The target is a GUN4 domain-containing protein from Cyanophyceae.

Target sequence: MFQNLETLLKAGKWRNADLETWNLMLKLTKREQEGWLRLEDVKNFPRQELRKMDQLWVKYSNGKFGFSVQKQIWLELGGKLDGEYDWNTFTKLGDRVGWRKNGDWLSYNSYTFSTNALSGHLPADRMVGSDYSFLFSRL

Starting minibinder sequence: MSKKAKKLLLKIFKELFEIDDGEEELEEKIEKAIENAPDYNSLWMLFVRNVQDFKDKPITPEKQEKLREKFFELVKEEIEDIEEEEEE

Backbone model:
Amino acid sequence: MFQNLETLLKAGKWRNADLETWNLMLKLTKREQEGWLRLEDVKNFPRQELRKMDQLWVKYSNGKFGFSVQKQIWLELGGKLDGEYDWNTFTKLGDRVGWRKNGDWLSYNSYTFSTNALSGHLPADRMVGSDYSFLFSRL
Amino acid sequence: MSKKAKKLLLKIFKELFEIDDGEEELEEKIEKAIENAPDYNSLWMLFVRNVQDFKDKPITPEKQEKLREKFFELVKEEIEDIEEEEEE
């Protein structure tokens, strides 16, 4: 299941690896047809598979990227793992990892798909604040 | 994505989030999101985020989930059919 993701990460094909990560998340939750995750799908996200994707991202980015890097930043900013919506903390996360710049949320094509990006920039954000509180709780 | 689908997506945005006509700065951000998003999930995220920057009060997680479900319903019912017809 994760061999294609690992190949892409090893080759430094960051955009393709990010798209593969989202495809795997949809597959793991059986949401491929819909193309989006419900809050319930995030709350019940398979822990072992989430940790495996994270481990691959951390490994091949030398600790620069991964859900666990984003989780650490979220917690340092005062973020909680209880699903409470905290817009201010989420905007601080966005600024810190480069999803938000100069007060504007970036479109996907404006992301930096290289190791020159800010720490935690990838995998790209696919969720909003309360979703991340739950996703990070699954790590 | 066709011009017809893009115009309808902007209309859907304004209806879902109760945005009045004449909010030009917000509409420009939404039009840019519609133009550049790689999928409808990424578009939904930009919709919510730009609305939250625009409004002083947070949209509760419960309301966001209802709006997310409605957004994807409308995309399936109204947008995907338009794009299928125009591609043929």
């Amino acid at each position: 299941m994760f061999q294609n993701l690992e190949t892409l990460l090893k080759a430094g094909k960051w955009r393709n690896a990010d798209l593969e990560t989202w495809n795997l998340m949809l597959k793991l939750t059986k949401r491929e047809q819909e193309g989006w995750l419900r809050l319930e799908d995030v709350k019940n996200f398979p822990r072992q598979e989430l940790r495996k994707m994270d481990q691959l991202w951390v490994k091949y980015s030398n600790g620069k990227f991964g859900f666990s890097v984003q989780k650490q930043i979220w917690l340092e900013l005062g973020g909680k793992l209880d699903g409470e919506y905290d817009w201010n903390t989420f905007t601080k996360l966005g600024d810190r990892v480069g999803w938000r710049k100069n007060g504007d949320w970036l479109s996907y094509n404006s992301y930096t798909f290289s190791t020159n990006a800010l720490s935690g920039h990838l995998p790209a954000d696919r969720m909003v604040g309360s979703d991340y509180s739950f996703l990070f709780s699954r790590l | 994505m066709s011009k017809k689908a893009k115009k309808l997506l902007l209309k859907i945005f304004k209806e879902l989030f109760e945005i009045d006509d004449g909010e030009e700065e917000l509409e420009e951000k939404i039009e840019k999101a519609i133009e550049n998003a790689p999928d409808y999930n990424s578009l939904w995220m930009l919709f919510v985020r730009n609305v939250q920057d625009f409004k002083d009060k947070p949209i509760t997680p419960e309301k966001q989930e209802k709006l997310r479900e409605k957004f994807f319903e409308l995309v399936k019912e109204e947008i995907e059919d338009i794009e299928e017809e125009e591609e043929e």

All structures and binding outcomes here come from prediction, and none has been measured.

## Trial 1

Q: Binder Met45 rests against the target's Asp125, Arg126 and Met127, and binder Gln64 hydrogen-bonds to its Tyr85. What does M45R+Q64I do?

A: The pair is predicted to be harmless but no improvement, so the starting design remains the parent sequence. Arg45 hydrogen-bonds to the backbone of target Asp125 and Arg126, while Ile64 only grazes Tyr85. Placing a positive charge beside Arg126 may cancel any gain.

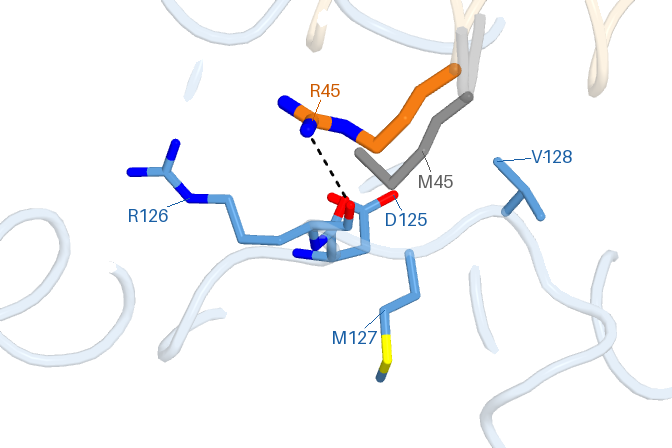
M45R near target Asp125, Arg126 and Met127, with the old side chain gray, the new one orange and target residues blue. Only one of the repeated predictions is pictured each time, with dashes for its possible hydrogen bonds; the discussion ignores those that don't recur across predictions.

## Trial 2

Q: Binder Lys32 brushes target Ser107. Binder Arg49 lies against the target's Trp87, Phe90 and Trp105 and forms a salt bridge with Asp125. How does K32T+R49N fare?

A: It is expected to enhance affinity and becomes the parent sequence. Asn49 still meets both tryptophans and hydrogen-bonds to Asp125, while Thr32 stays marginal. A compact side chain may suit this aromatic site better than a long, charged one, though neither mutation is tested alone.

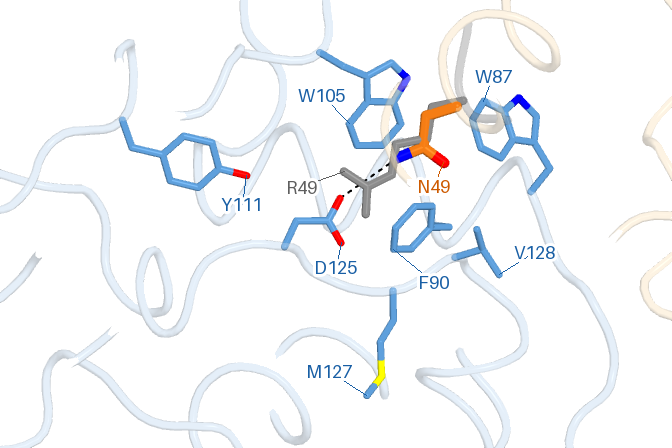
R49N among target Trp87, Phe90, Trp105 and Asp125.

## Trial 3

Q: Binder Asn41 touches target Trp22 and hydrogen-bonds to the backbone of Arg126. The binder's Thr32 skims the target, and its Ile79 makes no lasting contact. What follows from T32K+N41D+I79L?

A: The combination is predicted to be very damaging and is discarded. No reliable bound arrangement emerges. Aspartate lacks asparagine's side-chain hydrogen-bond donor and brings a charge next to a tryptophan, which makes N41D a plausible but unproven cause.

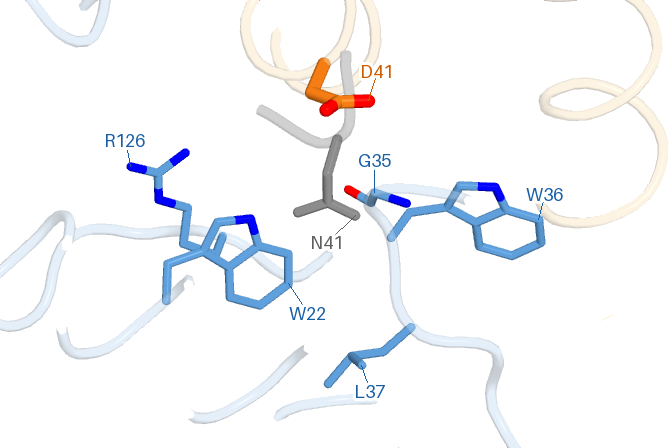
N41D beside target Trp22, Trp36 and Arg126.

## Trial 4

Q: Binder Leu46 leans on target Trp105, and binder Ile59 just reaches Tyr85. What happens with L46W+I59W?

A: This variant is predicted to bind much more weakly and is dropped. Trp46 contacts target Leu106, Ser107 and the backbone of Trp105, while Trp59 stays peripheral. Binder Met45 loses Asp125 and Val48 loses Val128, so the added bulk may shift helix 3.

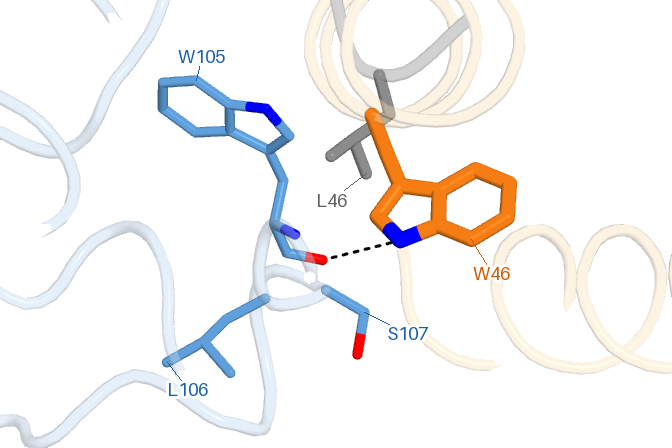
L46W beside target Trp105, Leu106 and Ser107.

## Trial 5

Q: Binder Pro38 sits on target Tyr108, and binder Asn49 touches Trp87 and Trp105 and hydrogen-bonds to Asp125. What is the effect of P38W+N49V?

A: The pair is predicted to be tolerated, with no gain, and the parent sequence stands. Trp38 spans target Leu19 and Tyr108. Val49 gives up the hydrogen bonds but keeps both tryptophans, suggesting that compact packing matters here, unless Trp38 masks a loss.

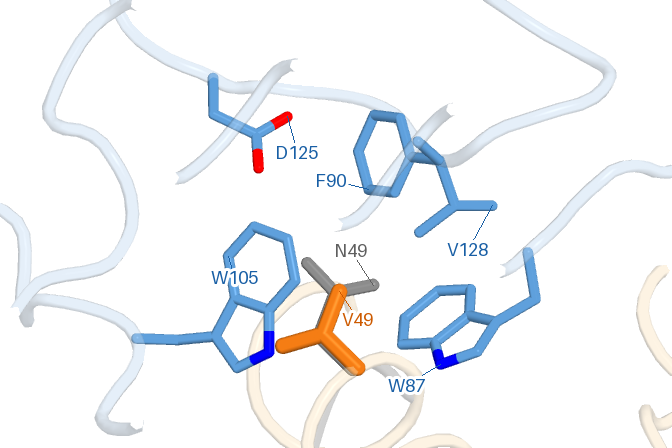
N49V between target Trp87, Trp105 and Asp125.

## Trial 6

Q: Binder Asn36 hydrogen-bonds to target Asn109, while binder Gln52 hydrogen-bonds to Tyr85 and lies against Trp87. How does N36S+Q52W compare?

A: It is expected to reduce affinity and is set aside. Ser36 bonds to target Ser107 instead, and Trp52 touches Tyr85 and Trp87 without the hydrogen bond. Aromatic contact may be a poor substitute for glutamine's polar bond, although the serine could also be responsible.

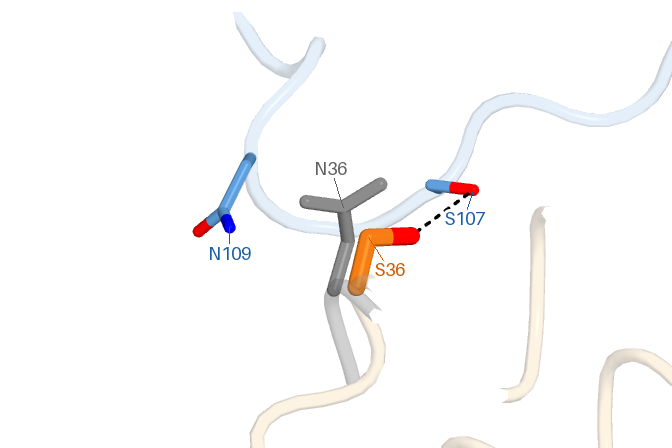
N36S near target Ser107 and Asn109.

## Trial 7

Q: The binder's Pro38 contacts target Tyr108, its Leu46 contacts Trp105, and its Pro61 contacts Tyr85 and Ser130. What does P38E+L46I+P61L bring?

A: The set is predicted to be harmful and is not kept. Glu38 gains a salt bridge with target Arg15 and a hydrogen bond to Asn109, and Ile46 stays on Trp105. However, Leu61 leaves Tyr85 for Leu39, and binder Ser42 loses its bond to Arg126. These losses may outweigh a salt bridge, which often adds little when exposed to water.

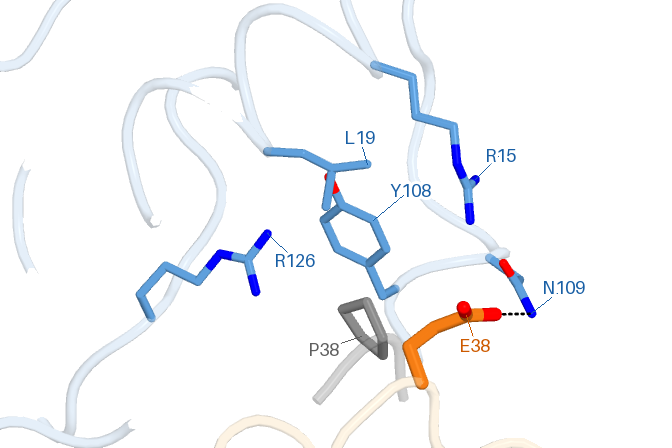
P38E near target Arg15, Tyr108 and Asn109.

## Trial 8

Q: Binder Ala33 hardly reaches target Ser107, and binder Asn49 engages Trp87, Trp105 and Asp125. Where does A33L+N49G lead?

A: Weaker binding is predicted, so the parent sequence stays. Leu33 remains marginal, and Gly49 retains only a backbone hydrogen bond to Trp105. Unlike asparagine or valine, glycine leaves the space between the target's tryptophans empty, and it tends to loosen helices. Either effect could explain the decline.

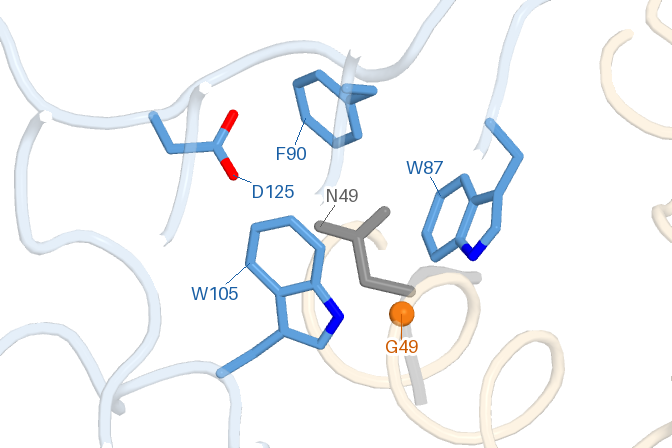
N49G near target Trp87, Trp105 and Asp125.

## Trial 9

Q: Binder Gln52 engages target Tyr85 and Trp87, and binder Phe72 rests on Trp36. What comes of Q52F+F72V?

A: The pair is predicted to be severely harmful and is rejected. Phe52 finds no consistent partner, and Val72 scarcely reaches Trp36. Losing both a polar bond and an aromatic contact probably loosens helices 3 and 4 from the target.

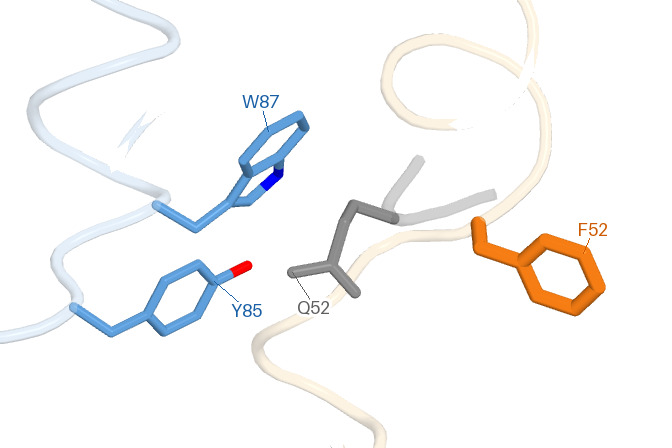
Q52F near target Tyr85 and Trp87.

## Trial 10

Q: Binder Ser42 hydrogen-bonds to target Arg126, and binder Pro58 lies on Tyr85. How does S42F+P58Q turn out?

A: The variant is predicted to bind more tightly and becomes the parent sequence. Phe42 nestles among the target's Ser107, Tyr108, Tyr111 and Arg126, while Gln58 touches Tyr85 and Trp87. The ring probably fills a partly aromatic space that serine leaves open, though Gln58 may share the credit.

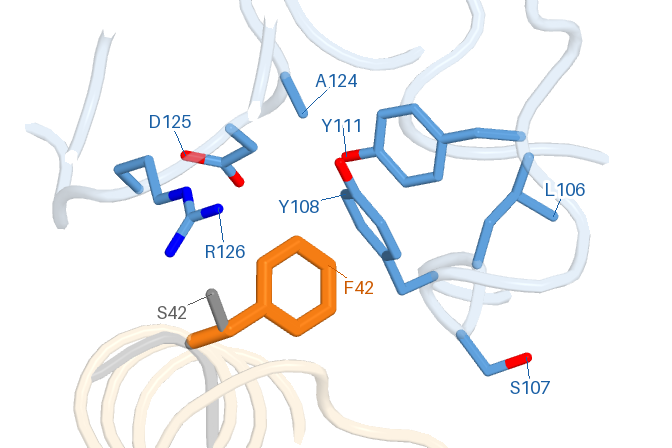
S42F among target Ser107, Tyr108, Tyr111 and Arg126.

## Trial 11

Q: Binder Asp39 forms a salt bridge with target Arg126, and binder Ile59 grazes Tyr85. What does D39V+I59E do?

A: It is expected to reduce affinity sharply and is discarded. The binder has no dependable placement. Valine cannot pair with Arg126, which may matter, but this is also another large decline with Ile59 replaced. That isoleucine might support the binder's own loop.

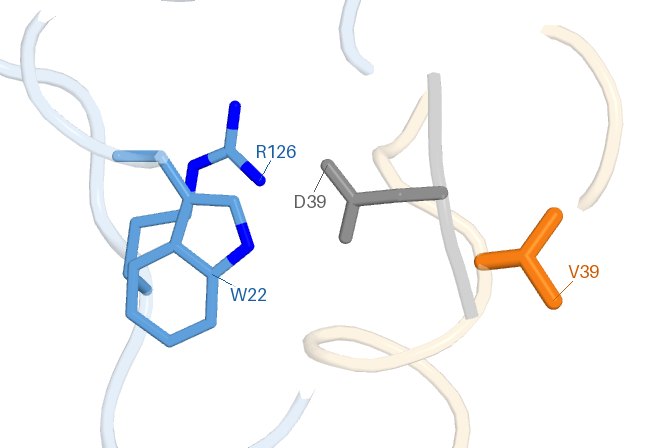
D39V laid onto the parent's pose, near target Trp22 and Arg126.

## Trial 12

Q: In the present parent sequence, Leu46 lightly touches target Trp105, Leu106 and Ser107, and Gln58 contacts Tyr85 and Trp87. Does L46I+Q58H matter?

A: The pair is predicted to be harmless, with no benefit, and is not carried forward. Ile46 stays in light contact, and His58 has no lasting partner. Gln58's contacts therefore look dispensable, which points toward Phe42 as the source of the earlier gain.

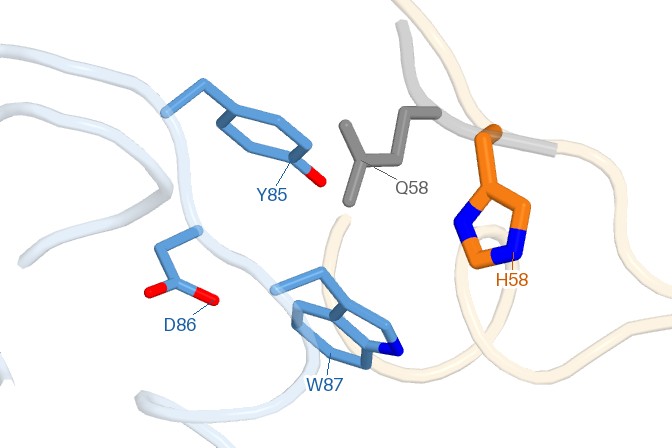
Q58H near target Tyr85 and Trp87.

## Trial 13

Q: Binder Lys3 makes no regular target contact, Pro38 now touches target Leu19 and Tyr108, and binder Gln64 hydrogen-bonds to Tyr85. What results from K3E+P38I+Q64I?

A: Together they are predicted to be advantageous and form the new parent sequence. Ile38 lies on Tyr108 and Ile64 on Tyr85, while Glu3 has no steady partner. Binder Gln52 gains a backbone hydrogen bond with Trp87, and Asn36 lets go of Asn109. Branched hydrocarbon side chains may suit the tyrosine rings, but Q64I brought no gain alongside M45R, and the credit cannot be divided.

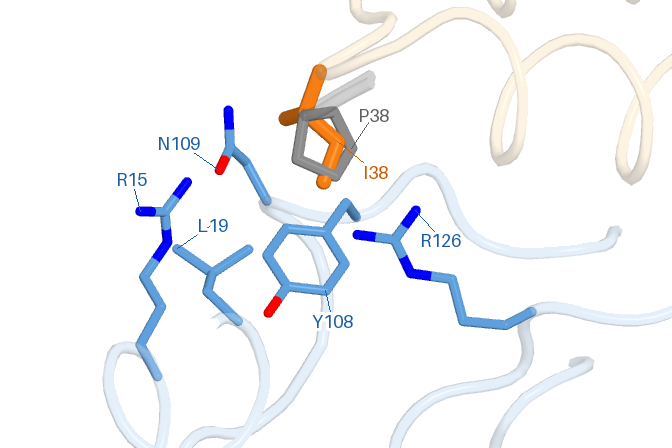
P38I near target Leu19 and Tyr108.

## Trial 14

Q: Binder Asn36 now skims target Ser107. Binder Asp53 pairs with Arg100 and hydrogen-bonds to Trp105, and binder Arg68 pairs with Asp131 and contacts Trp36 and the Leu37 backbone. How does N36D+D53Q+R68Y fare?

A: The trio is predicted to be damaging and is dropped. Asp36 hydrogen-bonds to Ser107, Gln53 bonds to Arg100, Trp105 and the Gly103 backbone, and Tyr68 keeps only Trp36. Neutral replacements probably cannot make up for the lost salt bridges.

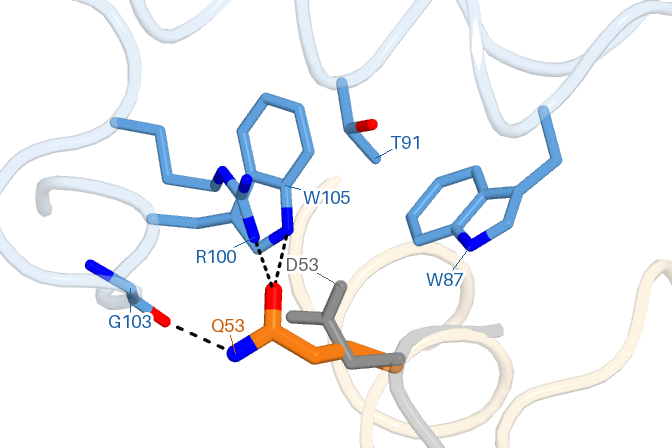
D53Q near target Arg100, Gly103 and Trp105.

## Trial 15

Q: Binder Leu46 rests on target Trp105, which binder Asn50 only brushes, and binder Pro61 sits on Tyr85. What about L46I+N50Y+P61I?

A: These mutations are predicted to be tolerated without improving on the parent sequence, which stays. Tyr50 lies against Trp105 and bonds to its backbone, Ile61 reaches Gly83, Tyr85 and Ser130, and Ile46 touches only lightly. The gains may be offset as binder Phe42 loses Arg126 and Asn49 loses its bond to Asp125.

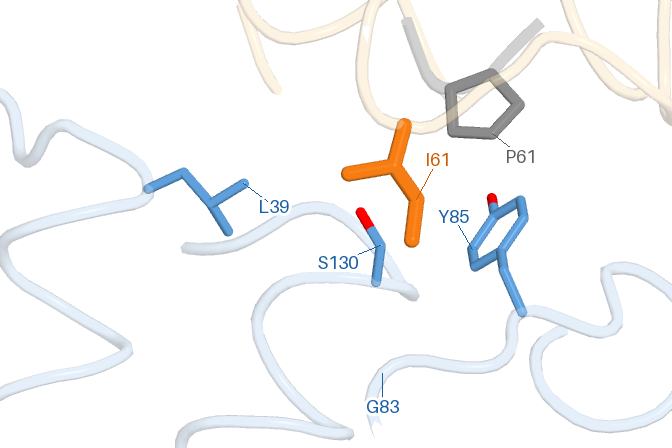
P61I near target Gly83, Tyr85 and Ser130.

## Trial 16

Q: Binder Glu69 and Phe72 both lie against target Trp36, while binder Asn36 grazes Ser107. What does N36S+E69M+F72L produce?

A: Much weaker binding is predicted, and the variant is rejected. Leu72 still touches Trp36, Met69 hardly does, and Ser36 stays marginal. Binder Ile64 also loses Tyr85, and Glu65 loses Leu39. As with valine, an aliphatic residue at 72 may hold the tryptophan less well than a ring does, though the other mutations could contribute.

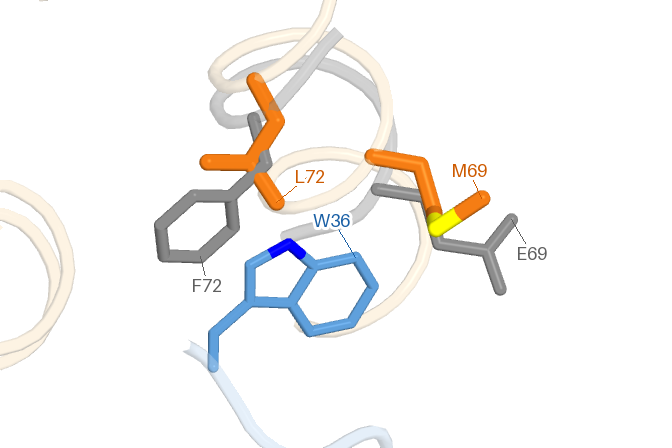
F72L and E69M beside target Trp36.

## Trial 17

Q: The binder's Ile38 touches target Tyr108, its Asp39 pairs with Arg126, and its Val48 touches Val128. What is the outcome of I38Y+D39E+V48F?

A: The set is predicted to be highly damaging and is discarded. No trustworthy complex forms, so contacts cannot explain the result. Phenylalanine may crowd Val128, and glutamate, despite keeping the charge, may be too long for the original salt bridge.

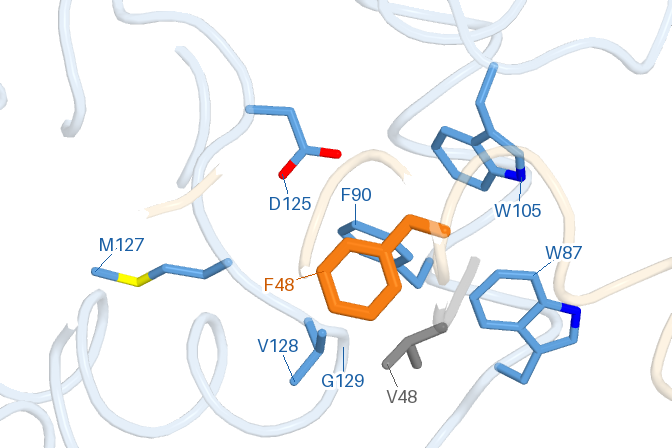
V48F laid onto the parent's pose, near target Trp87, Met127 and Val128.

## Trial 18

Q: With binder Ile38 still on target Tyr108 and binder Val48 on Val128, what does I38W+V48M do?

A: It is expected to reduce affinity and is not kept. Both new residues retain their partners, but binder Phe42 loses Arg126 and Gln52 loses its backbone bond with Trp87. Since tryptophan at 38 was tolerated earlier, crowding at 48 is a reasonable suspect, although that tryptophan replaced proline rather than isoleucine.

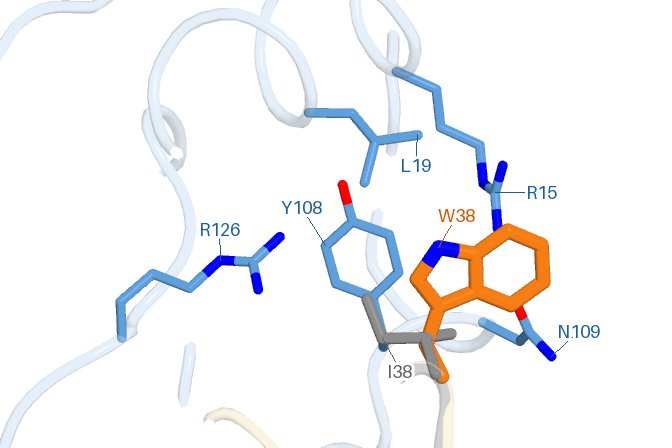
I38W near target Leu19, Tyr108 and Arg126.

## What the predictions favor

The best design comes from trial 13. It carries K3E+K32T+P38I+S42F+R49N+P58Q+Q64I and is predicted to bind far more tightly than the starting design.

Final sequence: MSEKAKKLLLKIFKELFEIDDGEEELEEKIETAIENAIDYNFLWMLFVNNVQDFKDKQITPEKIEKLREKFFELVKEEIEDIEEEEEE

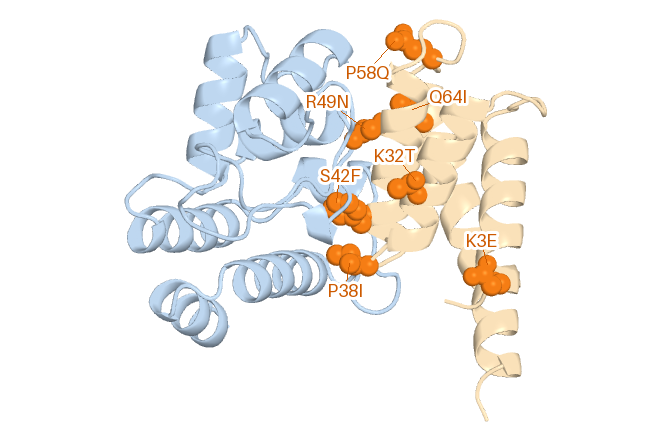
The final complex, with the target pale blue, the binder pale orange and side chains that differ from the start as orange spheres.

Binder helices 3 and 4 carry most of the modelled interface. On helix 3, the predictions favor phenylalanine at 42 against the target's Tyr108 and Tyr111, a small hydrophobic residue at 48 against Val128, and a compact side chain at 49 between Trp87 and Trp105. Met45 covers target Asp125 to Met127, and leucine or isoleucine serves at 46. On helix 4, they favor Phe72 against target Trp36. Isoleucine at 38 and 64 appears to suit Tyr108 and Tyr85.

The favored design also keeps its polar partners: binder Asp39 with target Arg126, Asp53 with Arg100, Arg68 with Asp131, Asn41 with the Arg126 backbone, and Gln52 with Tyr85.

The predictions argue against glycine at 49, tryptophan at 46, larger residues at 48, aromatics at 52, aspartate at 41, and replacing Asn36, Asp39, Ile59 or Phe72. Because these mutations always come in combinations, each preference is an inference, and extra contacts alone do not ensure tighter predicted binding.